The site on the barrier-to-autointegration factor-like protein of the nasuta subgroup poses a problem of mixed chemistry. Leucine, alanine, glycine and aromatic residues lie among glutamines and an aspartate, so a binder must cover nonpolar surface while accommodating polar neighbours. All structures and binding outcomes described here are computed, not measured.

Target sequence: MNRDYPSTSQKQRDFMEPMGDKLVTRLPGIGETLGDRMTNAGYQKASQVLGQYLAVDQNRQEFGHFMKDTCNANTKQSSDCYNGLKEWTREFL

Starting minibinder, 73 residues: SYEEIREKIRKIIEEEIPKALKESGLSKREVKYIAFMIIVEFHDEVMKIESEEERKKAMEELKKALEEIRNLQ

Binder helix 2 lies against the target helix that carries Gln48 to Ala55 and reaches target Gly20, Trp88 and Phe92. Binder helix 3 meets target Asp57 and Leu93. Every replacement is in the binder, and each variant is built from and compared with the best design so far.

## Variant 1

Phe36Tyr/Val40Leu/Glu60Lys alters two helix 2 contacts, Phe36 on target Leu54 and Ala55 and Val40 on target Leu50, plus a helix 3 position off the interface. Predicted recognition of the target is far better, and all three replacements are carried forward. Tyr36 keeps the same partners, while Leu40 also reaches target Leu54. The longer aliphatic chain may fill space better, although no replacement is isolated here.

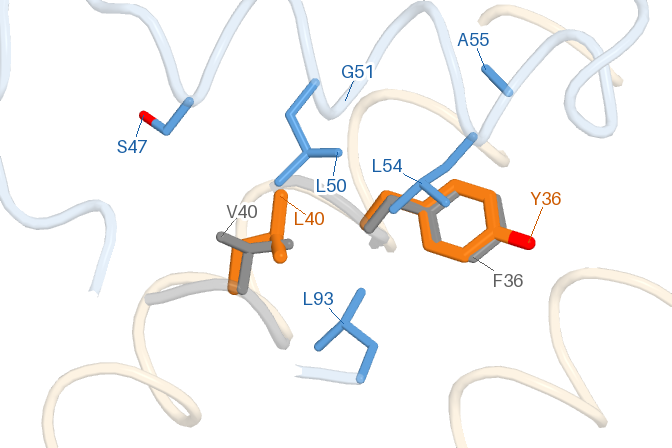
Phe36Tyr and Val40Leu near target Leu50, Leu54 and Ala55, with old side chains gray, new ones orange and target residues blue. Throughout, dashed lines are the polar contacts of just the one model drawn; some don't hold up in repeat predictions, and the text doesn't count them.

## Variant 2

In Tyr33His/Asp44Ala/Lys63Tyr, the original Tyr33 of helix 2 rests on target Tyr43, Gly51 and Gln52, while Asp44 and Lys63 graze target Gly20 and Leu93, respectively. As a result of these replacements, much predicted affinity is lost. The model finds no reliable binding arrangement, so the cause cannot be assigned.

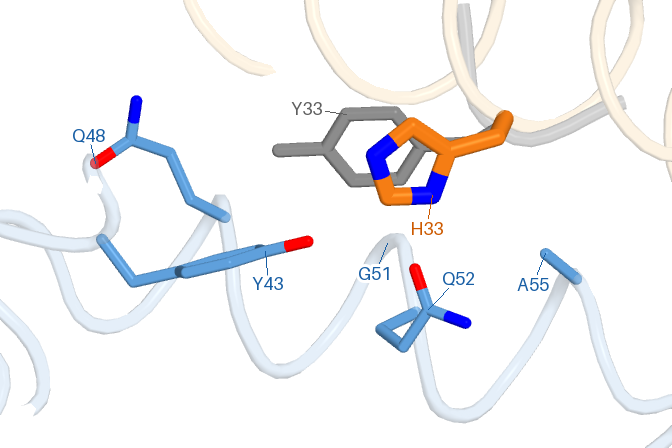
Tyr33His beside target Tyr43, Gly51 and Gln52.

## Variant 3

Lys32Met/Tyr33His changes the same tyrosine and its neighbour Lys32, which forms a salt bridge with target Asp57. Modelled binding is judged far worse. Met32 makes no lasting contact, whereas His33 keeps the tyrosine's partners, adds target Ala55 and hydrogen-bonds to the target Gln52 backbone. Either the lost charge pair or the smaller, more polar ring could be responsible.

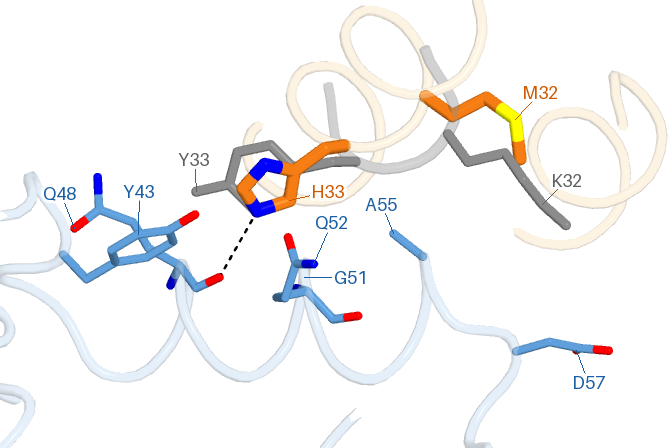
Lys32Met/Tyr33His with target Tyr43, Gln52 and Asp57.

## Variant 4

Tyr36Phe/Leu40Val restores the starting residues over target Leu50, Leu54 and Ala55, leaving binder Lys60 in place. The variant is predicted to perform far worse than the best design so far. Phe36 keeps its contacts, but Val40 falls short of target Leu54. The gain in variant 1 therefore appears to come from position 36, position 40 or both, rather than from Lys60.

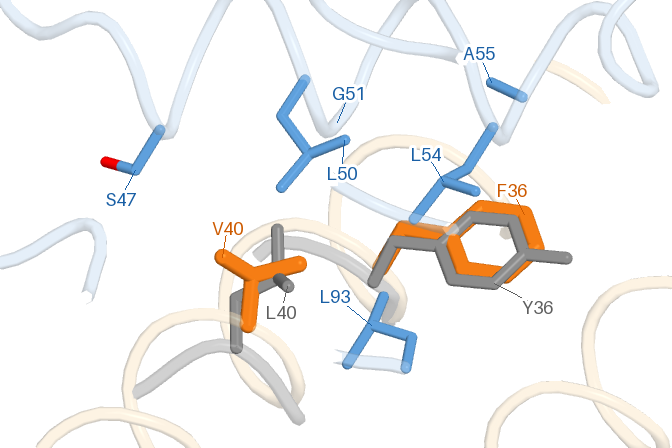
Tyr36Phe/Leu40Val over target Leu50, Leu54 and Ala55.

## Variant 5

Met37Leu replaces a helix 2 residue lying against target Ser47 and Gln48. The variant is expected to bind more avidly and becomes the best design so far. Leu37 retains only the Gln48 contact, and binder Asp44 regains a hydrogen bond to the target Gly20 backbone. Leucine is less flexible than methionine and may pay a smaller penalty for settling into place.

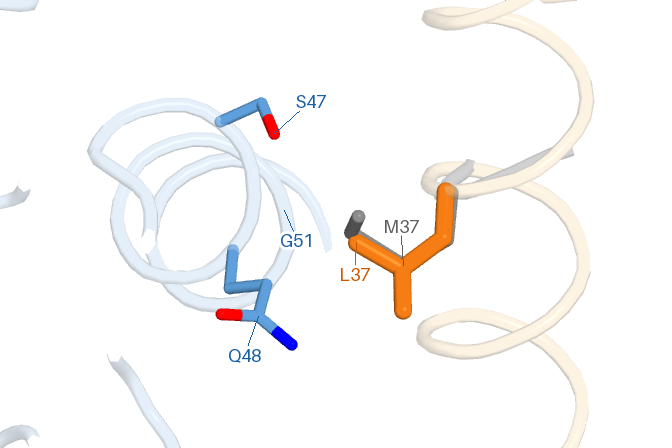
Met37Leu beside target Ser47, Gln48 and Gly51.

## Variant 6

Arg70Lys exchanges a helix 3 residue in glancing contact with target Asp57 and Gln58. The replacement leaves predicted affinity about the same and is not retained. Lys70 still brushes Asp57, while binder Arg29 loses its hydrogen bond to target Gln52. Either positive side chain seems adequate at this edge.

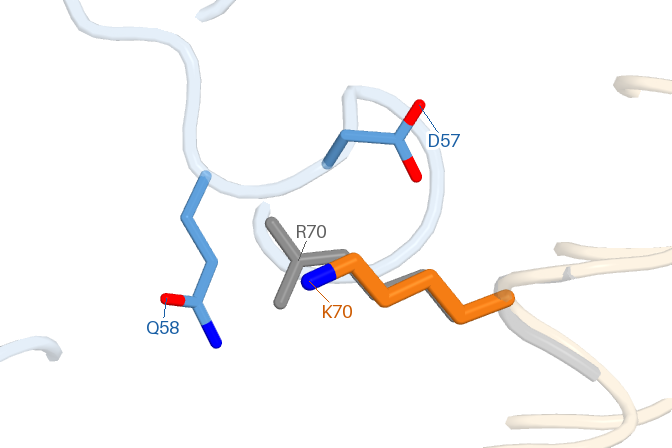
Arg70Lys near target Asp57 and Gln58.

## Variant 7

Tyr36Ala/Leu37Thr shortens the side chain on target Leu54 and Ala55 and the one on target Gln48. Computed recognition is far poorer. Ala36 keeps only Leu54, and Thr37 merely skims target Ser47, Gln48 and Gly51. Contacts shift elsewhere, but the likeliest cause is the loss of buried nonpolar surface at the centre.

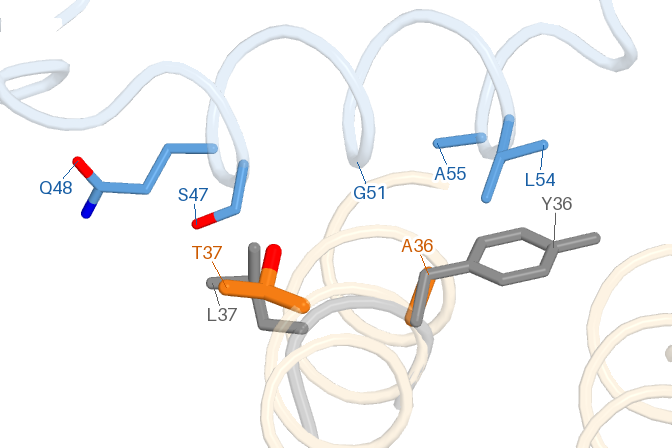
Tyr36Ala/Leu37Thr facing target Gln48, Leu54 and Ala55.

## Variant 8

Arg29Lys/Leu40Lys/Arg70Met changes the hydrogen-bond partner of target Gln52, the leucine on target Leu50 and Leu54, and the peripheral arginine near target Asp57. A large loss of predicted affinity results, and the binder cannot be placed with confidence. Burying the charge of Lys40 against leucines is a plausible cause, though the other replacements may contribute.

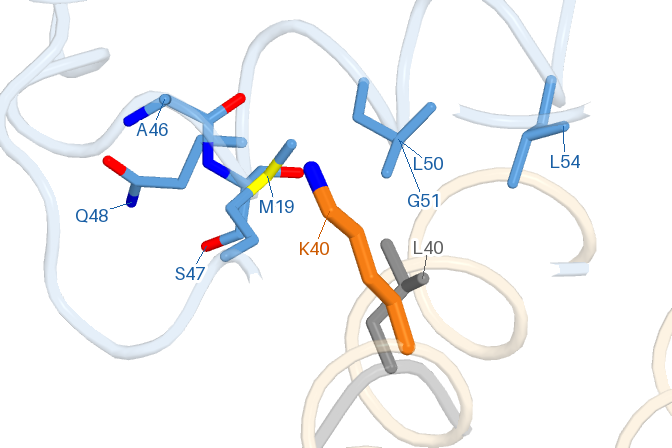
Leu40Lys, superimposed on the earlier design's pose, near target Leu50, Gly51 and Leu54.

## Variant 9

Lys32Met/Tyr33Phe replaces the lysine paired with target Asp57 and the ring on target Tyr43, Gly51 and Gln52. Modelled binding is judged roughly equivalent, and neither replacement is kept. Phe33 preserves the ring's contacts, Met32 grazes target Ala55, and binder Arg29 moves from target Gln52 to Ala55. The salt bridge and the hydroxyl thus seem dispensable, which points to histidine as the main liability in variant 3.

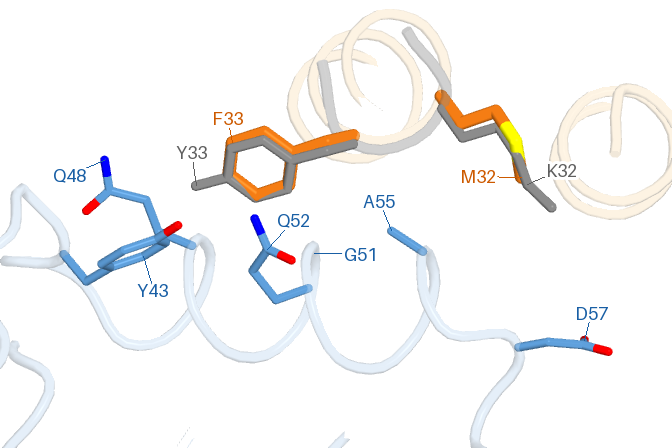
Lys32Met/Tyr33Phe with target Tyr43, Gln52, Ala55 and Asp57.

## Variant 10

Ile17Val/Ile49Met alters helix 1 and a loop, at positions without persistent target contact. The variant is predicted to perform better, and both replacements are carried forward. Neither new residue engages the target, but binder Met47 now meets target Pro18 and binder Met59 leaves target Leu93. A small adjustment of the fold is possible, but the contacts do not clearly explain the gain.

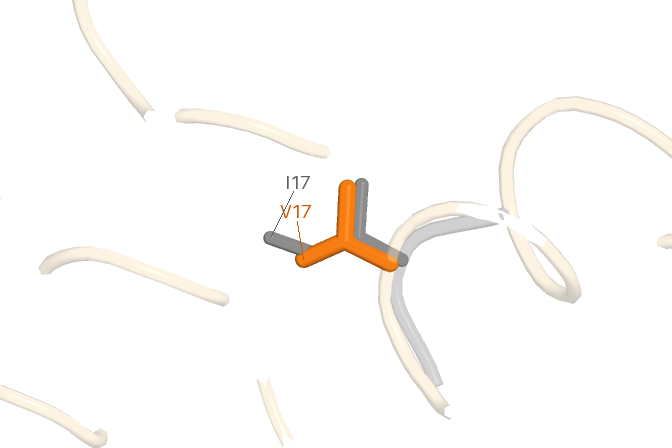
Ile17Val, with no target residue close enough to be drawn.

## Variant 11

Tyr33Phe/Tyr36Phe removes the hydroxyls from the ring on target Gly51 and Gln52 and the ring on target Leu54 and Ala55. The variant is expected to bind less avidly. Both rings keep their partners and Phe33 adds target Tyr43 and Gln48, while target Asp57 pairs with binder Arg70 instead of Lys32. Since Phe33 is tolerated in variant 9, the Tyr36 hydroxyl probably matters, although no hydrogen bond accounts for this.

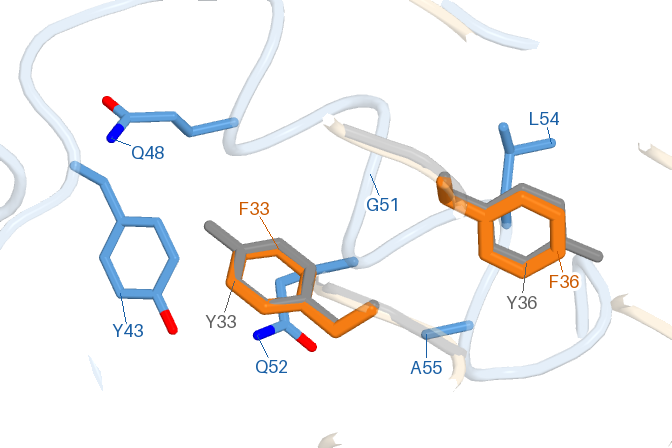
Tyr33Phe/Tyr36Phe over target Gly51, Gln52, Leu54 and Ala55.

## Variant 12

Leu40Glu puts a carboxylate in place of the leucine resting on target Leu50. The replacement severely compromises predicted affinity, and no dependable complex emerges. Glutamate would presumably have to shed its water against a nonpolar surface that offers no compensating charge.

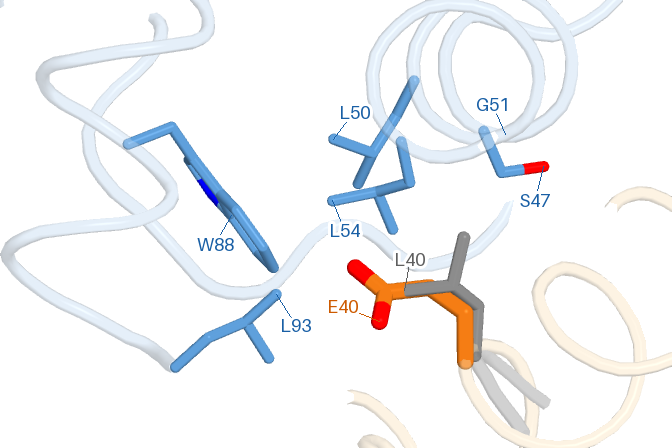
Leu40Glu, superimposed on the earlier design's pose, near target Leu50, Leu54 and Trp88.

## Variant 13

Tyr33Phe/Leu37Phe/Leu66Ile changes the ring on target Gly51 and Gln52, the leucine on target Gln48 and the helix 3 leucine on target Leu93. Predicted recognition is far poorer. All three positions keep their partners, and binder Arg29 trades target Gln52 for a salt bridge with target Glu62, so the contacts offer little explanation. Phe37 may be too bulky, but an effect of the β-branched Ile66 cannot be excluded.

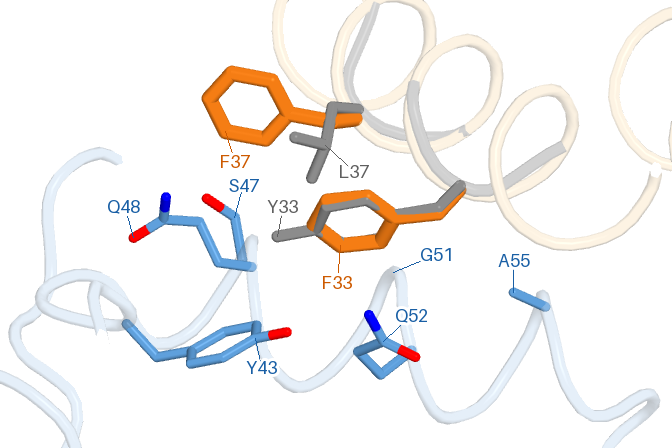
Tyr33Phe and Leu37Phe beside target Tyr43, Gln48 and Gln52.

## Variant 14

Ile34Leu/Leu62Ile/Arg70Lys exchanges isomers at noncontacting positions in helices 2 and 3 and replaces the arginine that brushes target Asp57. Computed affinity is neither appreciably gained nor lost, and the variant is set aside. Contacts are unchanged, as suits conservative replacements away from the centre of the interface.

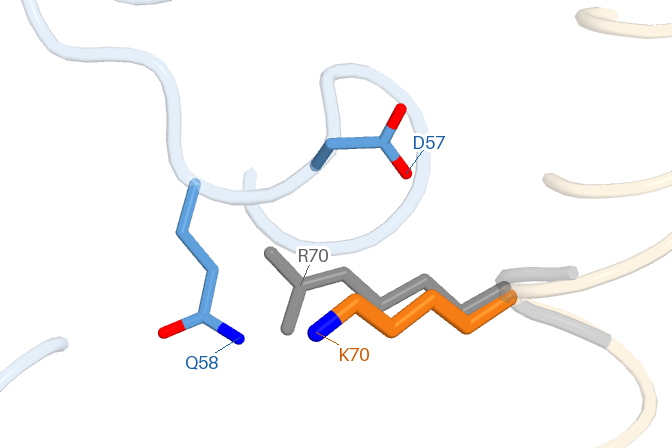
Arg70Lys beside target Asp57 and Gln58.

## Variant 15

Tyr36Gln/Leu37Gln introduces amides at the positions covering target Leu54, Ala55 and Gln48. Modelled binding is judged far worse, with no well-defined placement of the binder. Together with variant 7, this suggests that the pair must supply substantial nonpolar surface, which flexible polar chains do not provide.

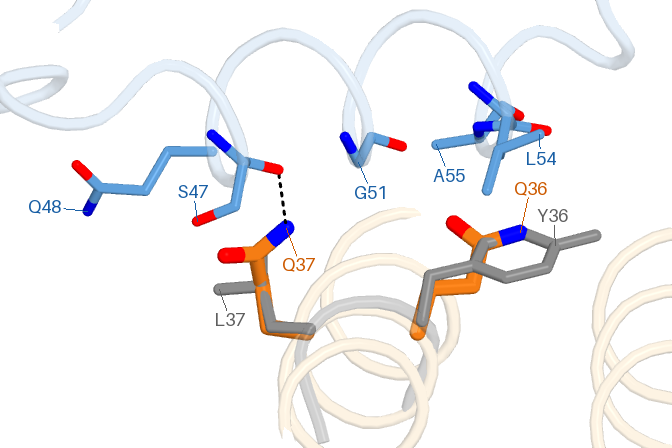
Tyr36Gln/Leu37Gln with target Gln48, Leu54 and Ala55.

## Variant 16

Leu40Gln substitutes a neutral amide for the leucine on target Leu50. The variant is predicted to perform far worse, and its position on the target is uncertain. Charge alone therefore seems insufficient to explain variant 12. Polarity is the feature that glutamine shares with glutamate and lysine at this position.

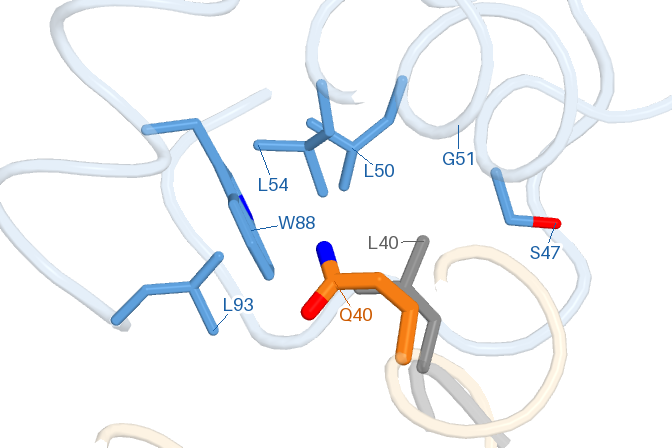
Leu40Gln, superimposed on the earlier design's pose, near target Leu50, Leu54 and Trp88.

## Variant 17

Leu37Val/Lys63Asp shortens the residue on target Gln48 and reverses a helix 3 charge in light contact with target Leu93. The variant is expected to bind less avidly. Both contacts persist, but binder Asp44 now lies near the similarly charged target Asp21. That repulsion, the added negative charge, or valine's shorter reach and lower helix propensity could each contribute.

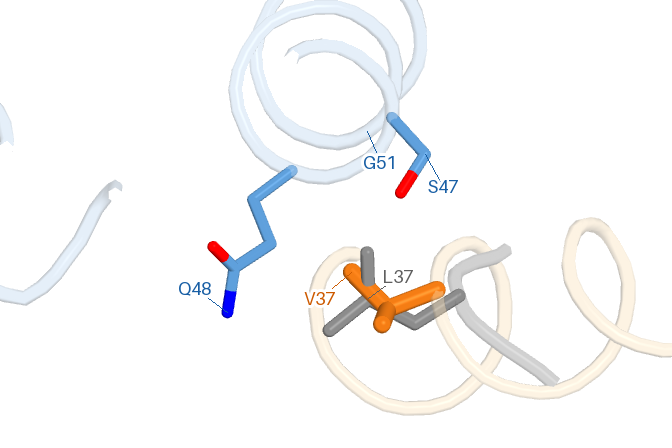
Leu37Val beside target Ser47, Gln48 and Gly51.

## Variant 18

Leu62Ile/Arg70Lys/Leu72Ile changes noncontacting leucines in helix 3 and the terminal loop, along with the arginine near target Asp57. The replacements essentially spare predicted affinity and are not adopted. Lys70 stays in marginal contact and neither isoleucine engages the target, again suggesting a tolerant periphery.

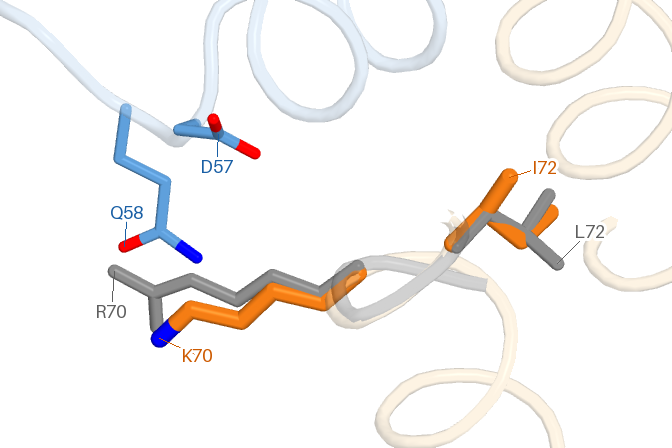
Arg70Lys and Leu72Ile with target Asp57 and Gln58.

## What the predictions favor

The best design overall is variant 10, which carries Ile17Val/Phe36Tyr/Met37Leu/Val40Leu/Ile49Met/Glu60Lys. It is predicted to bind far better than the start, and its interface is modelled with confidence.

Final sequence: SYEEIREKIRKIIEEEVPKALKESGLSKREVKYIAYLIILEFHDEVMKMESEEERKKAMKELKKALEEIRNLQ

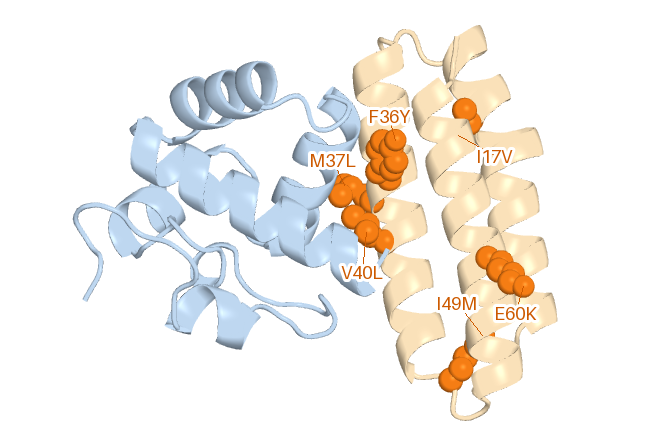
The final complex, with the target pale blue, the binder pale orange and side chains that differ from the start as orange spheres.

The predictions favor a nonpolar helix face built from binder positions 33, 36, 37 and 40. Position 33 suits tyrosine or phenylalanine, probably because target Gly51 leaves room for a flat ring. Position 36 does best with tyrosine over target Leu54 and Ala55, position 37 with leucine against target Gln48, and position 40 with leucine on target Leu50.

Around this centre, binder His43 meets target Trp88, Phe92 and Leu93, binder Met47 covers target Pro18 and Phe92, binder Asp44 hydrogen-bonds to target Gly20, and binder Leu66 rests on target Leu93. None of these is varied on its own. The charged positions 32 and 70 appear more forgiving, and replacements outside the interface can help, as the pair at 17 and 49 shows.

The predictions most clearly disfavor polar or charged side chains at position 40. Combined replacements also argue against histidine at 33, small or polar residues at 36 and 37, and, less certainly, aromatic or β-branched residues at 37 and valine at 40.